The target is dihydrodipicolinate reductase from Paracoccaceae: MITAIFLSLMATSAAAQETLIKRSDFLSAVATNILEIRLLSLQLKVLDSGEITGKAFGRGVTGSWEWTDGFFCRSMTWGDRELEYNCQQVKKDGASLIFTSDKGTGRSATFYLRPETQ

Starting antibody Fv, with each chain numbered sequentially: VH: QVQLVQSGAEVKKPGSSVKVSCKASGYTFTTHLISWVRQAPGQGLEYLGIINPNRGYTNYNEKFKGRVTITADKSTSTAYMELSSLRSEDTAVYYCARLVLFPVSPGALLDVWGQGTMVTVSS VL: DVVMTQSPLSLPVTLGQPASISCRSSQSLLFSNSFDALYWFQQRPGQSPRRLIYEASNRDSGVPDRFSGSGSGTDFTLKISRVEAEDVGVYYCMQSVEFPITFGQGTKLEIK

The predicted pose of the binder on its target:
Amino acid sequence: MITAIFLSLMATSAAAQETLIKRSDFLSAVATNILEIRLLSLQLKVLDSGEITGKAFGRGVTGSWEWTDGFFCRSMTWGDRELEYNCQQVKKDGASLIFTSDKGTGRSATFYLRPETQ
Amino acid sequence: QVQLVQSGAEVKKPGSSVKVSCKASGYTFTTHLISWVRQAPGQGLEYLGIINPNRGYTNYNEKFKGRVTITADKSTSTAYMELSSLRSEDTAVYYCARLVLFPVSPGALLDVWGQGTMVTVSS
Amino acid sequence: DVVMTQSPLSLPVTLGQPASISCRSSQSLLFSNSFDALYWFQQRPGQSPRRLIYEASNRDSGVPDRFSGSGSGTDFTLKISRVEAEDVGVYYCMQSVEFPITFGQGTKLEIK
């Protein structure tokens, strides 16, 4: 009994994040939420239409996305800067989504999932 | 024109605290972040931390976490950096500088700097 | 933290001659296959740092065209095609791909 408890604690720590593979699981996570990075005053909405809308520091953010082979693939414009097409691994960690560029081999960005009613 | 004007030089004893101010003018204060960077005499630049003045969100270099506090007052367009439990190795020029960061793209960075504030820590 | 390593740390140069400063990072500074988050600063004696080059190769407004930045990934170079007396100071590379922002040790440029 005690040994099983210790293994469960170790497994729980290792399994805290879930990689999202299905488009439907990704949409379930974002459908009623604003994706937010508070330090950057960044708020994004990812729509099932394939649109990304939002703002950062009062500047408009627009973009498009598709779900391809288990990745979130997007192009974005933030103010005057264009971010070229990139496919990203998505992990869910509680109330956050972690996007890792270059199909999971690049840098990560963590967005807080804020319900739209807040 | 865009300016960051810092408070004057300070002489402090070990174990005390210092609070440096950074007054912004020539732009809308809440459109940029403010960073703090220090430079010990004859040494390089060392990053302390950052504040988003709109809602006071901060991030600190782990080296200074627990001793550094960065705040902002929107009504006076002024950022503050407070360093506590001062040691002689904290003797440095302290700079504020403004920047904008994009979420997955580092944006325009440290384009305007304050004039620096010398903080001397001696017994 | 991303470690930024400059060479040389001291650079005596004859007026009118070229100067070259190397900066290496402990990890790639390439952001989203779009640009390198690498910046160059000049600090003249007694002054605050001044940004010269942003995103590896773009000169800031008002920076003379004798300054150029190049490189990608982990290896970057600042070049001054003809050193002038006003170029005396310390030059720093900086990365902004990962928090905290980190700087190279600095390269002191002097006229010999």

All structures and binding outcomes here are computed predictions, untested by experiment.

The first variant changes heavy leucine 101 and heavy valine 104 to phenylalanine. Its predicted binding surpasses that of the starting design, making it the current lead. Position 101 rests against target Leu40 either way. Val104 has no stable partner, whereas Phe104, in a shifted pose, meets target Ala56, Arg59, Val61, Trp78 and Gly79 and hydrogen-bonds to Arg59 through its own backbone. Covering this largely nonpolar patch plausibly helps, though neither mutation is tested alone.

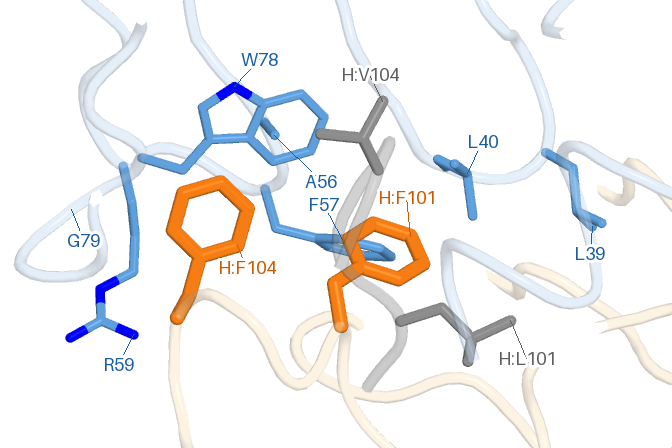
Heavy leucine 101 and valine 104 to phenylalanine, with old side chains in gray, new ones in orange, and target residues including Leu40, Arg59 and Trp78 in blue. Throughout, dashed lines are the polar contacts of just the one model drawn; the description keeps to bonds found in a majority of the models.

The next variant changes heavy phenylalanine 104 to asparagine and light glutamate 98 to tyrosine. Per the model, this probably impairs recognition of the target. Light Tyr98 and Phe31 gain contact with target Arg107, but the small, polar Asn104 only grazes the surface, and heavy Pro103 loses its backbone hydrogen bond to target Arg81 as the pose moves. The losses appear to outweigh the gains.

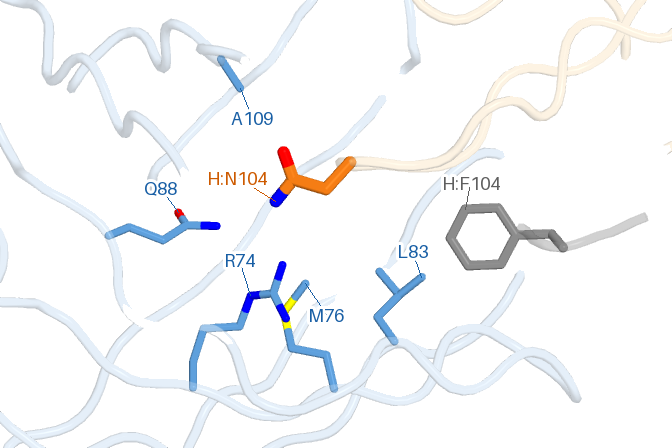
Heavy phenylalanine 104 to asparagine, with target Leu83, Gln88 and Ala109.

For heavy leucine 33 to lysine with heavy isoleucine 50 to phenylalanine, the predicted binding outlook is strongly negative. In the current lead, both residues touch target Leu39, and Leu33 also meets target Phe57. The variant cannot be placed reliably, so its contacts are unknown. A charge and a bulkier ring may fit this hydrophobic spot poorly.

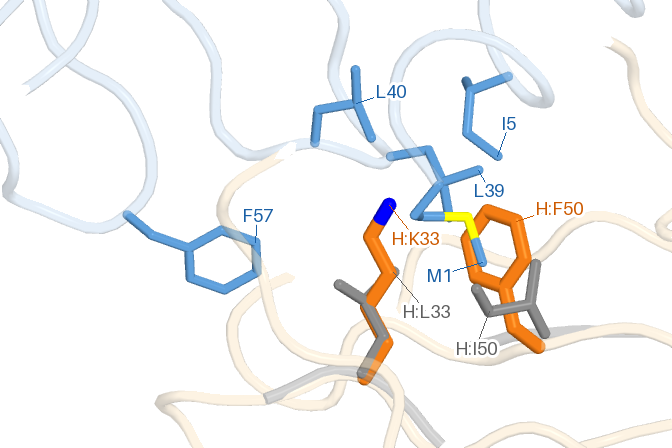
Heavy leucine 33 to lysine and isoleucine 50 to phenylalanine, overlaid on the earlier pose with target Leu39 and Phe57.

With heavy serine 105 to threonine, predicted binding trails that of the current lead. Serine brushes target Arg59, and threonine only brushes target Arg81. The cost seems to arise nearby: the pose shifts, heavy Pro103 loses its hydrogen bond to Arg81, and heavy Phe104 leaves target Ala56.

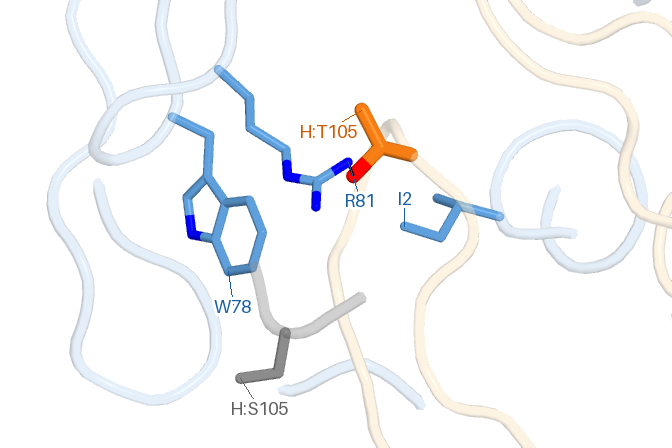
Heavy serine 105 to threonine, with target Trp78 and Arg81.

Changing heavy proline 103 to leucine and light glutamate 55 to methionine probably impairs recognition severely, according to the model. In the current lead, Pro103 lies against target Trp78 and Arg81 and hydrogen-bonds to the latter, while Glu55 forms a salt bridge with the same arginine. No dependable pose emerges for the variant. Losing the charge pair, loosening the loop, or both could be responsible.

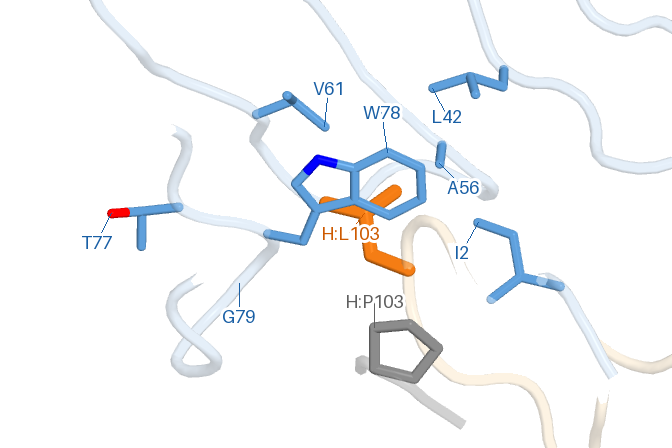
Heavy proline 103 to leucine, overlaid on the earlier pose with target Leu42, Val61 and Trp78.

For light leucine 30 to arginine, the computed outlook is likely positive, and this variant becomes the current lead. Local contacts do not explain why: Leu30 makes a backbone hydrogen bond to target Arg107, which Arg30 scarcely reaches. The benefit may come from a shift in pose, which brings heavy Val100 onto target Trp78 and heavy Phe102 onto target Leu42 and Ala56, although heavy Pro103 and Phe104 give up earlier contacts.

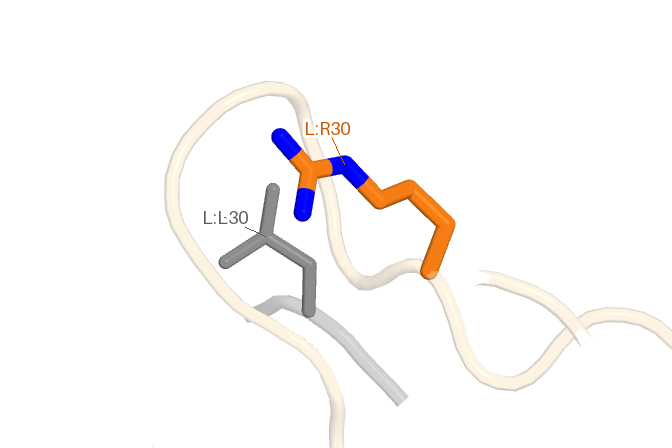
Light leucine 30 to arginine, with no target residue near enough to be drawn.

With heavy phenylalanine 102 to glutamine, modelled binding falls behind that of the current lead. The ring sits in a hydrophobic pocket formed by target Leu42, Ala56, Val61, Met76, Trp78 and Leu83. Glutamine keeps only Trp78, and its polar amide is presumably a poor match for that lining. The pose also moves, taking heavy Phe104 away from target Gln88, Phe99 and Ser101.

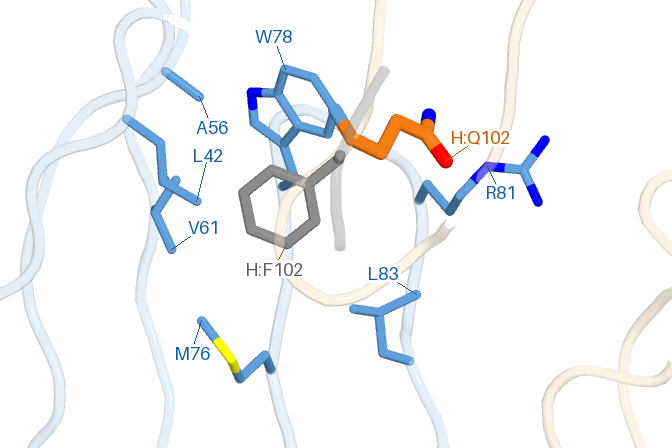
Heavy phenylalanine 102 to glutamine, with target Leu42, Val61, Met76 and Trp78.

Another variant combines heavy asparagine 59 to aspartate with heavy phenylalanine 104 to leucine. The model suggests that recognition suffers. Position 59 only skims target Leu39 in either form. Phe104 in the current lead lies across target Gln88, Phe99, Ser101, Ser108 and Ala109, while Leu104 settles instead on target Ala56, Phe57 and Trp78. Heavy Phe102 loses part of its pocket in this rearrangement, which may account for the decline.

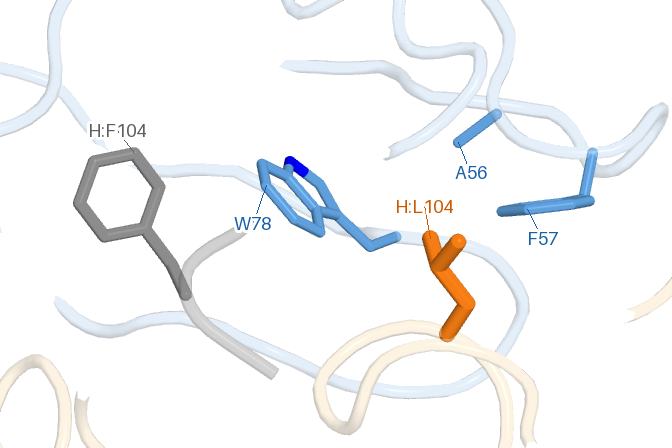
Heavy phenylalanine 104 to leucine, with target Ala56, Phe57 and Trp78.

For heavy phenylalanine 104 to isoleucine with light valine 97 to leucine, the predicted outlook is likely negative. Light position 97 keeps its contact with target Arg107. Ile104 leaves the patch around target Phe99 for Ala56, Arg59 and Trp78, and heavy Val100 and Phe102 lose packing. Heavy Pro103 regains its hydrogen bond to target Arg81, apparently without making up the difference.

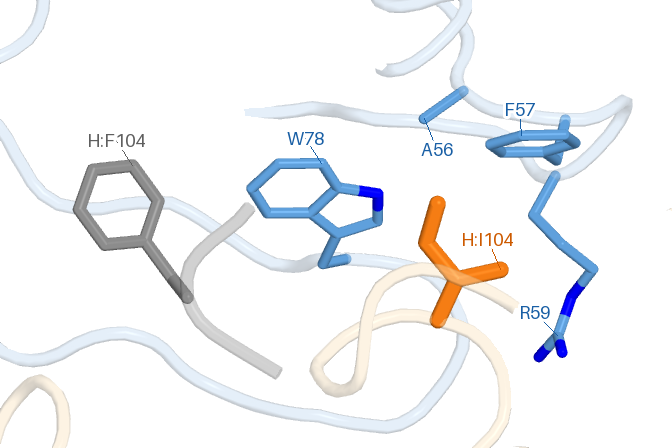
Heavy phenylalanine 104 to isoleucine, with target Ala56, Arg59 and Trp78.

When heavy phenylalanine 101 to leucine accompanies heavy phenylalanine 104 to isoleucine, predicted binding trails that of the current lead. Leu101 still touches target Leu40, but Ile104 again moves toward target Trp78, and heavy Phe102 loses target Leu42 and Met76. The recurring shift suggests that an aromatic ring at 104 helps seat the whole CDR-H3 loop, although each of these comparisons includes a second mutation.

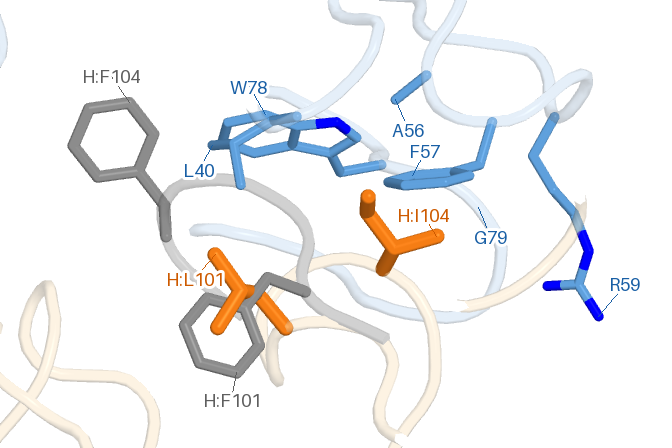
Heavy phenylalanine 101 to leucine and phenylalanine 104 to isoleucine, with target Leu40, Ala56 and Trp78.

Light phenylalanine 31 to lysine, per the model, probably impairs recognition greatly. Phe31 rests against target Arg107. Lysine keeps that contact and adds target Gly106, but it puts a positive charge beside the arginine, where an aromatic face is likely more suitable. Further away, heavy Phe102 loses target Met76, heavy Phe104 loses target Phe99, and light Ser34 no longer hydrogen-bonds to target Glu84.

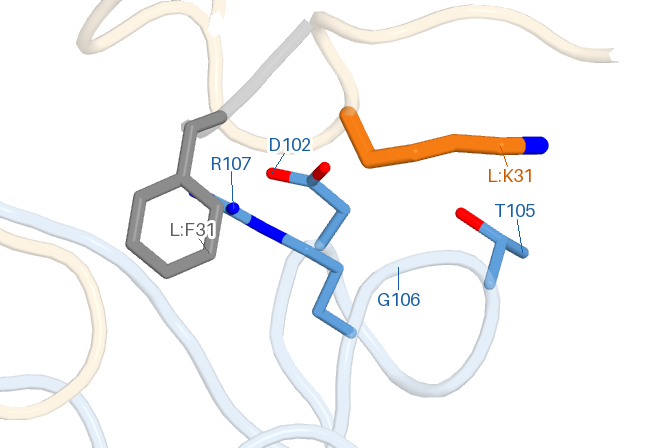
Light phenylalanine 31 to lysine, with target Gly106 and Arg107.

For heavy phenylalanine 102 to leucine, the computed outlook is strongly negative. Where phenylalanine fills the hydrophobic pocket, leucine makes no lasting contact, and the shifted pose pulls heavy Pro103 off target Leu40 and heavy Phe104 off target Gln88 and Phe99. Since both leucine and glutamine fall short, the ring's size and flat shape seem to matter beyond hydrophobicity alone.

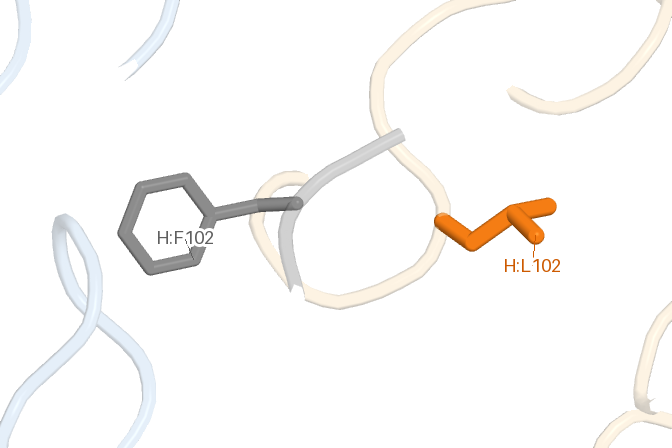
Heavy phenylalanine 102 to leucine, with no target residue near enough to be drawn.

With heavy valine 100 to leucine and light serine 34 to threonine, expected binding is weaker than that of the current lead. Val100 touches both target Phe57 and Trp78, while Leu100 keeps only Phe57. Thr34 lacks the serine's hydrogen bond to target Glu84, and heavy Phe102 loses target Met76. Even these conservative mutations may disturb a close fit.

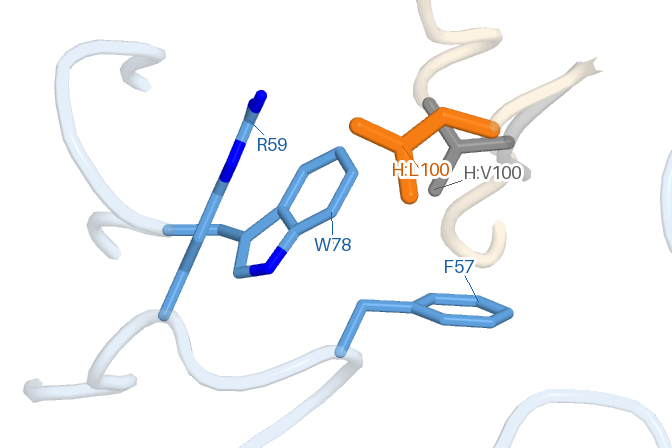
Heavy valine 100 to leucine, with target Phe57, Arg59 and Trp78.

Heavy asparagine 54 to glutamate together with heavy serine 105 to threonine probably enhances recognition, per the model, and both mutations are kept. Glu54 hydrogen-bonds to target Ser41, which asparagine hardly reaches. Thr105 retains the serine's contact with target Leu83 and adds packing and a hydrogen bond with target Arg81, which light Phe35 now also meets. Threonine alone is unfavorable in the earlier lead, so this gain may reflect Glu54, the changed seating of the loop, or both.

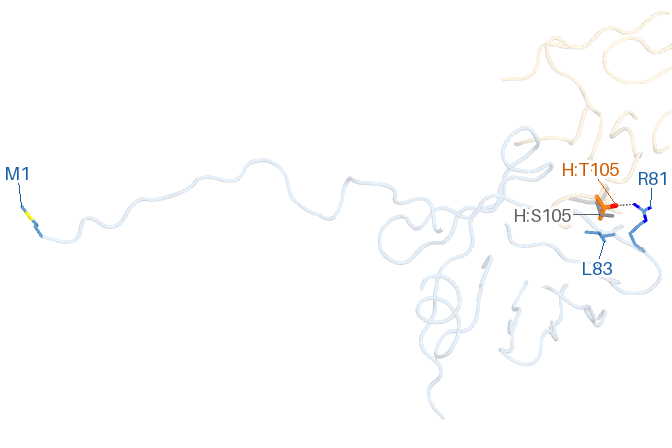
Heavy serine 105 to threonine, with target Met1, Arg81 and Leu83.

The best design overall carries heavy Glu54, Phe101, Phe104 and Thr105 with light Arg30, and its predicted binding is far better than that of the start.

Its sequence is: VH: QVQLVQSGAEVKKPGSSVKVSCKASGYTFTTHLISWVRQAPGQGLEYLGIINPERGYTNYNEKFKGRVTITADKSTSTAYMELSSLRSEDTAVYYCARLVFFPFTPGALLDVWGQGTMVTVSS VL: DVVMTQSPLSLPVTLGQPASISCRSSQSLRFSNSFDALYWFQQRPGQSPRRLIYEASNRDSGVPDRFSGSGSGTDFTLKISRVEAEDVGVYYCMQSVEFPITFGQGTKLEIK

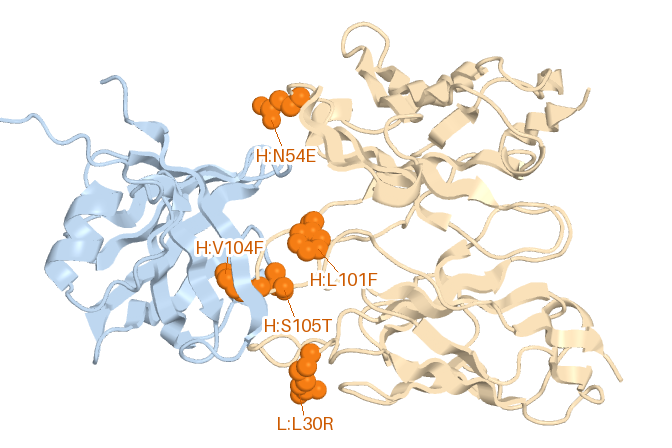
The final complex, with the target in pale blue, the binder in pale orange and side chains that differ from the start as orange spheres.

Against this target, the predictions favor a hydrophobic heavy CDR-H3 laid across the target's strands. The clearest preference is for phenylalanine at heavy 102, in the pocket around target Leu42, Met76 and Trp78. Paired mutations also support an aromatic ring at heavy 104 near target Phe99, a compact valine at heavy 100, proline at heavy 103, and aliphatic residues at heavy 33 and 50 against target Phe57 and Leu39.

Around this core, the favored design gives target Arg81 an acidic partner at light 55 and a hydroxyl at heavy 105, and hydrogen-bonds to target Ser41 through heavy 52 and 54. Near target Arg107, it keeps hydrogen bonds from light 27 and 28 and a ring at light 31, while arginine at light 30 seems to help indirectly. The predictions argue against lysine at light 31, smaller or polar replacements for the rings at heavy 102 and 104, and added charge and bulk at heavy 33 and 50.